# Nanobody variants against Cro

The target was the DNA-binding transcriptional regulator Cro from Burkholderiales.

Target sequence: MTIRKTEAIEMLGGSTREVAAALGVSYQAVDKWPDVLSDKVADRVLAAWTRRNVEGLPPPFAKSASQPQSGQEAVHG

Starting nanobody, numbered sequentially along the chain: QVQLVESGGGLVQAGGSLRLSCAASGFTDDGYVMAWFRRAPGKEREFVAYIIVSSGRTEYTDSVKGRFTISRDHAKNTVSLQMNSLRPEDTAVYYCAKFSPIGPKAEEYWGQGTRVTVSA

Modelled complex:
């Protein structure tokens, strides 16, 4: 699994500051990330995204039929 | 084409076990999040469990912890939900989902659901 820094930023709010807040790390820690994230960092990004988008939230019923696009909220965060 | 195919649902007595399977096909990357949700009669769909496919990290809703186990068969690109010590309140349609947060737009995919009925 390969996650780029730019993808992680989009997943967790669109800015370095928002990513740092989502992960509980400093702005500078995120700013120093390489273009391609390590497996450890990628896992933390996916877990943070999942907690925002999956845990505790009911999915839209109409999307249970394997639709490729569910909505824009999956890129917020 | 992207598809999620669920199997393993059925009728089981309370205290019994079932194993649900979800086969994912048509995906070019297996590093995403897969999850099980359920919809009980008269209730909204609720989260049951997820697994981050690349790391094996799992999370469960509190009511199933210690009874349900989500796992992945890497070789067959399947995700399973082992359900032990079943209770009547576990009766629901169970849905497999795959979340692909990477790309121009985040995507979510859902199966058709498989019915689990737990009799007293």
């Amino acid at each position: 699994m390969t996650i780029r820094k730019t993808e992680a930023i989009e997943m967790l709010g669109g800015s370095t500051r928002e990513v740092a807040a989502a992960l509980g790390v400093s702005y500078q820690a995120v700013d120093k990330w390489p273009d391609v994230l390590s497996d450890k960092v990628a896992d933390r990004v996916l877990a943070a995204w999942t907690r925002r988008n999956v845990e505790g939230l009911p999915p839209p019923f109409a999307k249970s039929a394997s639709q490729p696009q569910s909505g824009q909220e999956a890129v917020h965060g | 084409q992207v598809q999620l195919v669920e199997s393993g649902g059925g009728l089981v007595q309370a205290g019994g076990s079932l194993r649900l399977s979800c086969a994912a096909s048509g995906f070019t990357d297996d590093g995403y999040v897969m999850a099980w949700f359920r919809r009980a009669p008269g209730k909204e769909r609720e989260f049951v469990a997820y697994i981050i496919v690349s790391s094996g990290r799992t999370e469960y809703t509190d009511s199933v912890k210690g009874r349900f186990t989500i796992s992945r068969d890497h070789a067959k690109n399947t995700v399973s939900l082992q359900m032990n010590s079943l209770r009547p309140e576990d009766t629901a349609v169970y849905y497999c989902a795959k979340f692909s947060p990477i790309g121009p737009k985040a995507e979510e995919y859902w199966g058709q659901g498989t019915r689990v009925t737990v009799s007293a």

All structures and binding effects described here were computed, and none were measured.

## Design 1: S100→V

S100→V was predicted to favor binding. In CDR3, serine had made no steady target contact, and valine only grazed target W49. The benefit may have come from the shifted pose, in which binder Y50 reached target V54 and E55, and binder P104 gained a backbone hydrogen bond to target N53. This design replaced the start as the baseline, the best design so far.

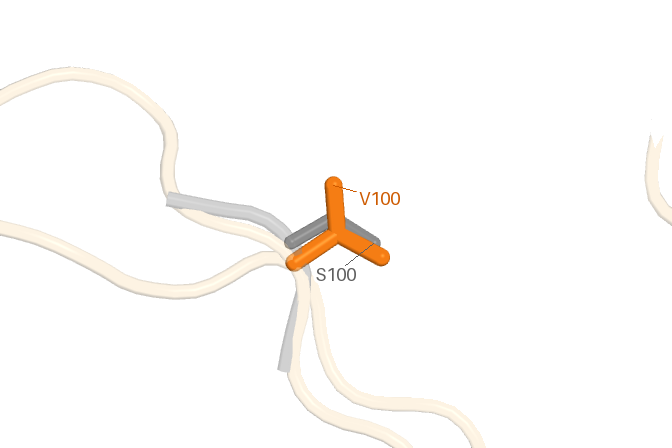
S100→V, with the old side chain gray and the new one orange; target residues, blue in close-ups, were too distant to draw. Only one of the repeated predictions is pictured each time, with dashes for its possible hydrogen bonds; the discussion ignores those that don't recur across predictions.

## Design 2: S54→A

The S54→A variant tied with the baseline on predicted affinity. This CDR2 serine had rested against target M1, whereas alanine had no steady partner. Binder F47 and Y50 lost their packing on target E55, but binder E59 also moved away from that like charge, perhaps compensating. The baseline kept serine.

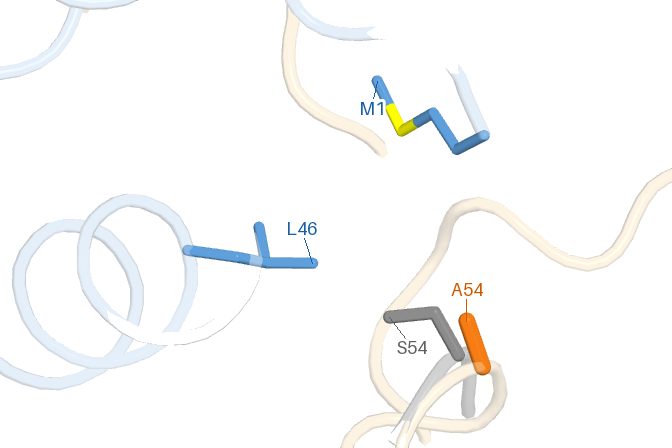
S54→A with target M1 and L46.

## Design 3: A106→S

A106→S gave a worse modelled interface than the baseline and was dropped. Both side chains packed against target W49 from CDR3, but the pose moved and binder P104 lost its backbone hydrogen bond to target N53. A polar hydroxyl may have suited the tryptophan surface less than a plain methyl group did.

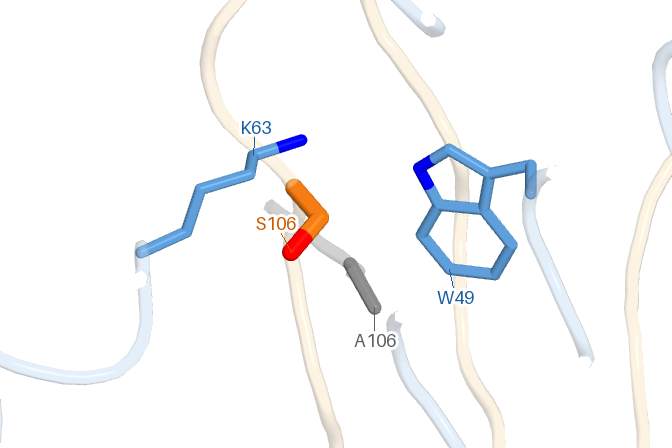
A106→S with target W49 and K63.

## Design 4: Y50→R

Y50→R was predicted to be a large setback. The CDR2 tyrosine had lain against target T50, V54 and E55 and hydrogen-bonded to E55, while the arginine variant could not be placed reliably. A flexible, charged chain was probably a poor substitute for the broad aromatic ring, and tyrosine stayed.

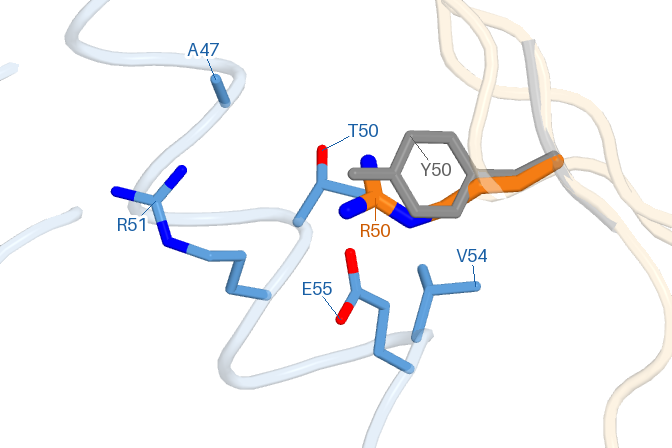
Y50→R laid onto the earlier pose, with target A47, T50, R51, V54 and E55.

## Design 5: A35→W

The A35→W form performed far worse than the baseline in the predictions and was discarded. This CDR1 alanine had lightly touched target V54, and with tryptophan no dependable binding arrangement emerged. The site probably lacked room for an indole ring.

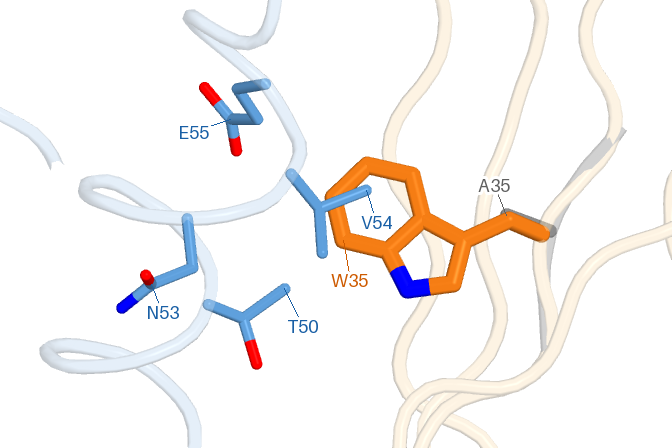
A35→W laid onto the earlier pose, with target T50, N53, V54 and E55.

## Design 6: K105→H

K105→H had essentially no effect on predicted binding. Although the pose moved, histidine brushed target W49 and N53 just as the CDR3 lysine had, suggesting that a full positive charge was unnecessary here. The baseline was unchanged.

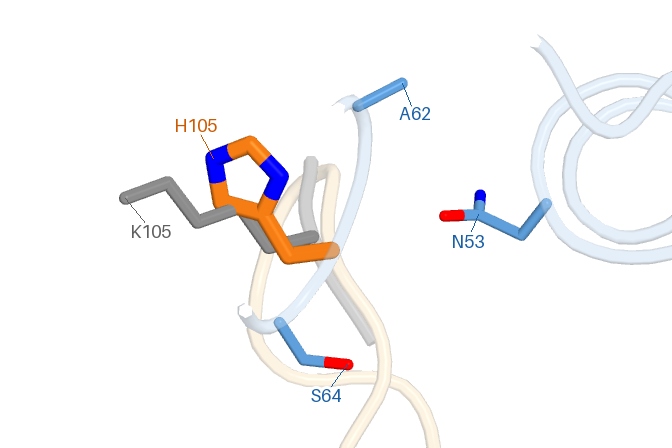
K105→H with target N53, A62 and S64.

## Design 7: P104→G

Against the baseline, P104→G lost on predicted affinity. The CDR3 proline had made a backbone hydrogen bond to target N53, whereas glycine, in an altered pose, only skimmed target E10 and M11. Proline's ring may have held the backbone in position for that bond, and it was retained.

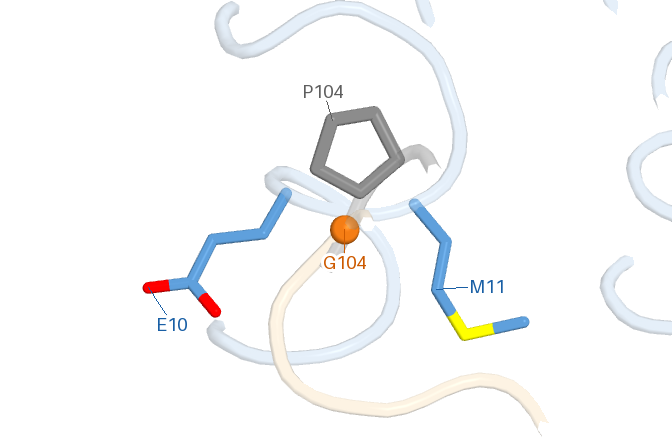
P104→G with target E10 and M11, the old binder laid onto the new pose.

## Design 8: P101→L

The computed interface for P101→L was far worse than the baseline's. This CDR3 proline had nestled against target M11 and W49, but the leucine variant had no reliable pose and was set aside. Since leucine is also nonpolar, proline's compact shape or backbone constraint probably mattered.

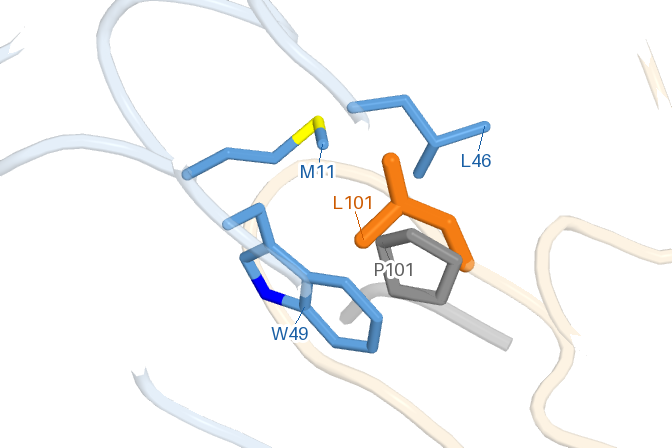
P101→L laid onto the earlier pose, with target M11, L46 and W49.

## Design 9: S54→R

S54→R was a predicted setback and was not kept. Serine had contacted target M1 from CDR2, while the placement of the arginine variant was uncertain. Given that alanine had been tolerated, the position seemed to prefer a small, uncharged residue.

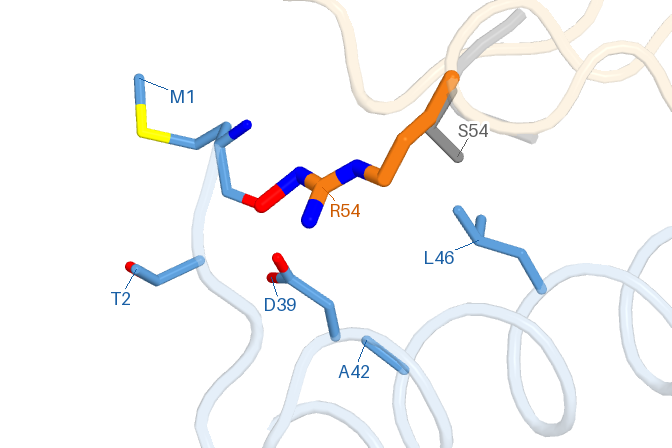
S54→R with target M1, T2, D39, A42 and L46.

## Design 10: G31→V

The G31→V form was predicted to bind better than the baseline. Glycine in CDR1 had scarcely reached target M1, whereas valine, in a shifted pose, packed against target I3 and L46. Its branched side chain plausibly covered a hydrophobic patch that glycine could not. The mutation joined S100→V in the baseline.

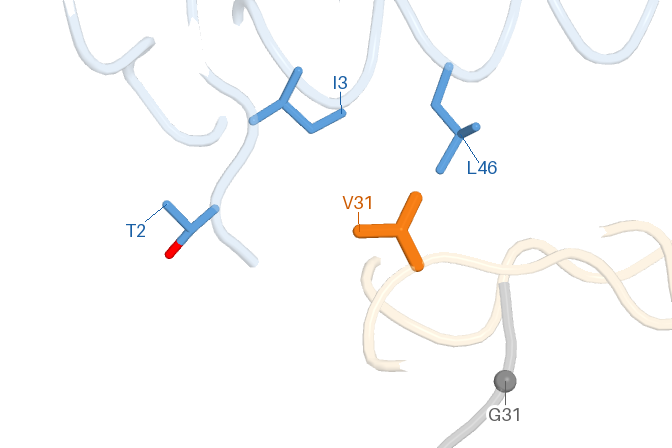
G31→V with target T2, I3 and L46, the old binder laid onto the new pose.

## Design 11: G103→M

G103→M was computed to be strongly unfavorable. The CDR3 glycine's backbone hydrogen bond to target W49 gave way to methionine packing on target E10. The binder shifted and gained contacts with target M1, I3 and L46, but its P104 lost the bond to target N53 and its A106 left target W49 and N53. The loop probably needed glycine to fit this surface, and glycine stayed.

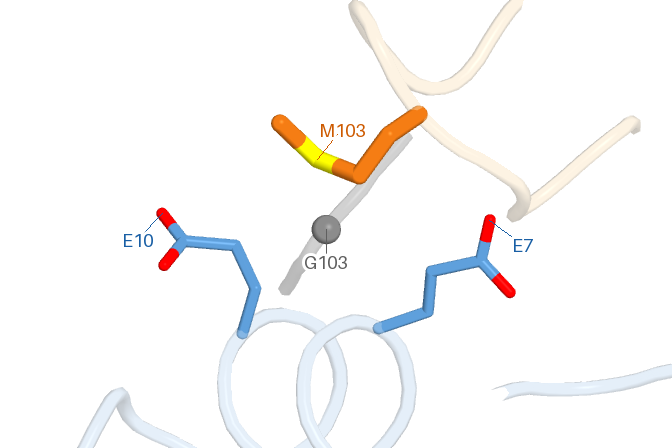
G103→M with target E7 and E10, the old binder laid onto the new pose.

## Design 12: F99→L

The F99→L variant beat the baseline on predicted affinity by a wide margin. Phenylalanine in CDR3 had contacted target W49 and V54, and leucine kept only W49. In the new pose, binder D30 and V31 packed against target M1, and D30 hydrogen-bonded to the backbone of target T2. Binder Y50 left target V54 and E55, and binder E59 moved away from the like charge of E55. The smaller side chain may have let CDR1 settle against the target's N-terminus. This became the baseline.

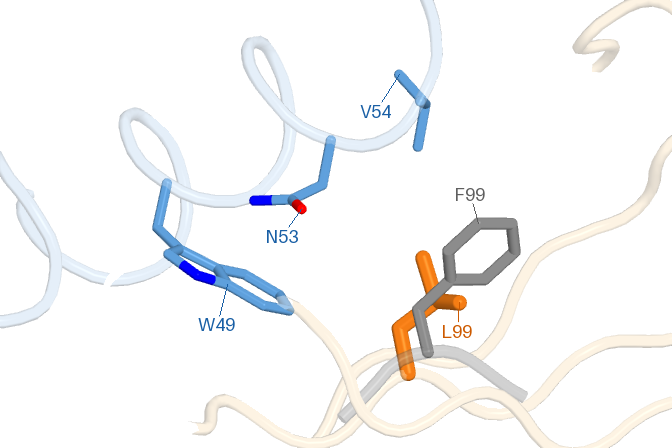
F99→L with target W49, N53 and V54.

## Design 13: P101→L

P101→L, now combined with binder V31 and L99, gave a far worse predicted interface than the baseline. Proline had still lain against target M11 and W49, and again the leucine variant could not be positioned with confidence. The preference for proline held in both backgrounds, and it remained.

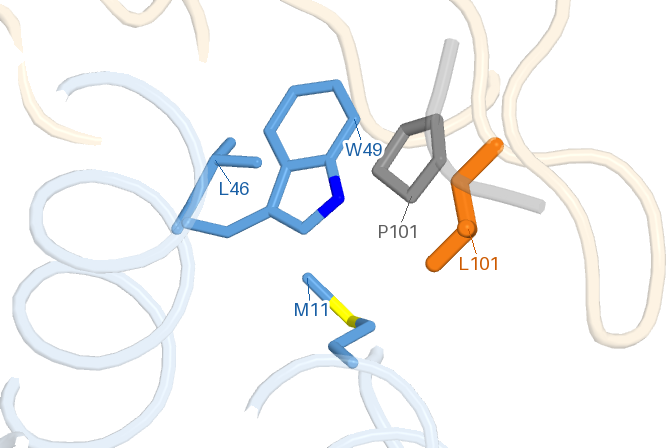
P101→L laid onto the earlier pose, with target M11, L46 and W49.

## Design 14: R57→K

R57→K was predicted to be a step backward and was dropped. In CDR2, lysine preserved arginine's contact with target A47 and stayed near the like charge of target R51, but lost the packing and salt bridge with target D43. Charge alone seemed insufficient without arginine's reach and broad guanidinium group.

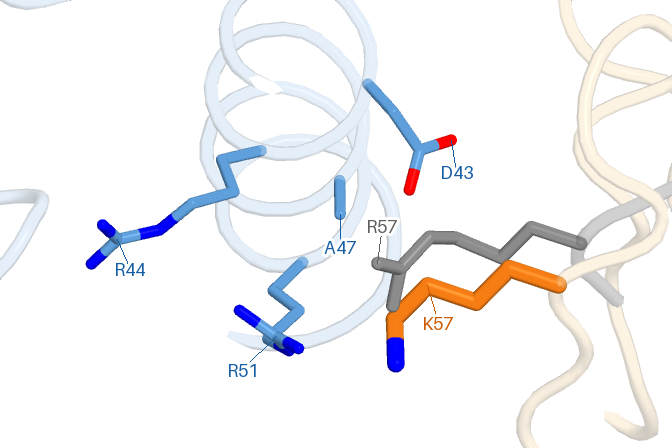
R57→K with target D43, R44, A47 and R51.

## Design 15: K105→S

The K105→S form fared far worse than the baseline in the modelling. Lysine had only grazed target W49 and N53, and serine made no steady contact, so direct contacts hardly explained so large an effect. As the pose moved, CDR3 gained packing on target I3, E7 and L46, but binder D30 left target M1 and T2, and binder G103 lost its bond to target W49. A larger residue such as lysine or histidine may have supported the loop's shape. Lysine was kept.

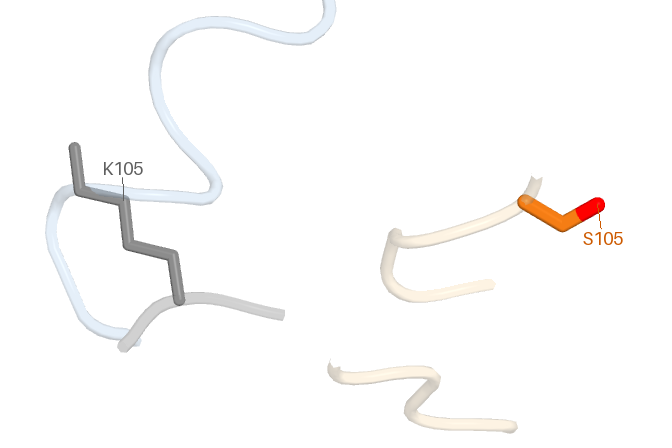
K105→S, the old binder laid onto the new pose, with no target residue near enough to draw.

## Design 16: Y50→H

Y50→H was strongly unfavorable for predicted binding and was not adopted. Histidine touched target T50 as tyrosine had, but the pose changed, separating binder D30 from target M1 and T2 and removing binder R57's packing on target D43. Together with the arginine result, this suggested that tyrosine's larger ring helped set the binder's orientation.

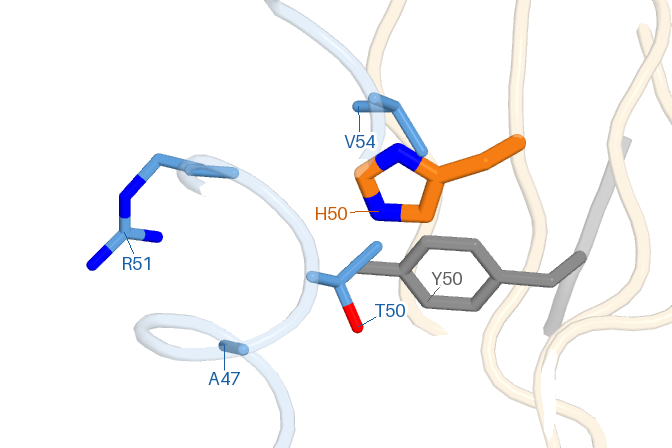
Y50→H with target A47, T50, R51 and V54.

## Overall design and target preferences

The best was design 12, which carried G31→V, F99→L and S100→V and was predicted to bind far better than the start.

Final sequence: QVQLVESGGGLVQAGGSLRLSCAASGFTDDVYVMAWFRRAPGKEREFVAYIIVSSGRTEYTDSVKGRFTISRDHAKNTVSLQMNSLRPEDTAVYYCAKLVPIGPKAEEYWGQGTRVTVSA

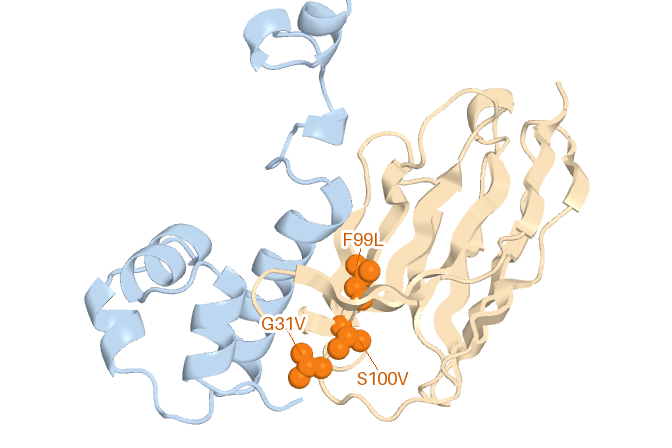
The whole final complex, with the target pale blue, the binder pale orange and the side chains that differ from the start as orange spheres.

The predictions favored medium-sized aliphatic side chains on the binder: V31 against target M1, I3 and L46, L99 against target W49, and V100, which probably acted indirectly. Elsewhere in CDR3, they favored P101 and A106 for packing against target W49, G103 and P104 for backbone hydrogen bonds around target W49 and N53, and lysine or histidine at 105. In CDR2, they favored the Y50 ring on target T50, a small residue at binder position 54, and R57 in a salt bridge with target D43.

The predictions disfavored bulky replacements at binder positions 35, 54 and 103, loss of either CDR3 proline, and serine at 105 or 106. They also argued against the seemingly conservative Y50→H and R57→K, which kept a ring or a charge but gave up contacts with the target.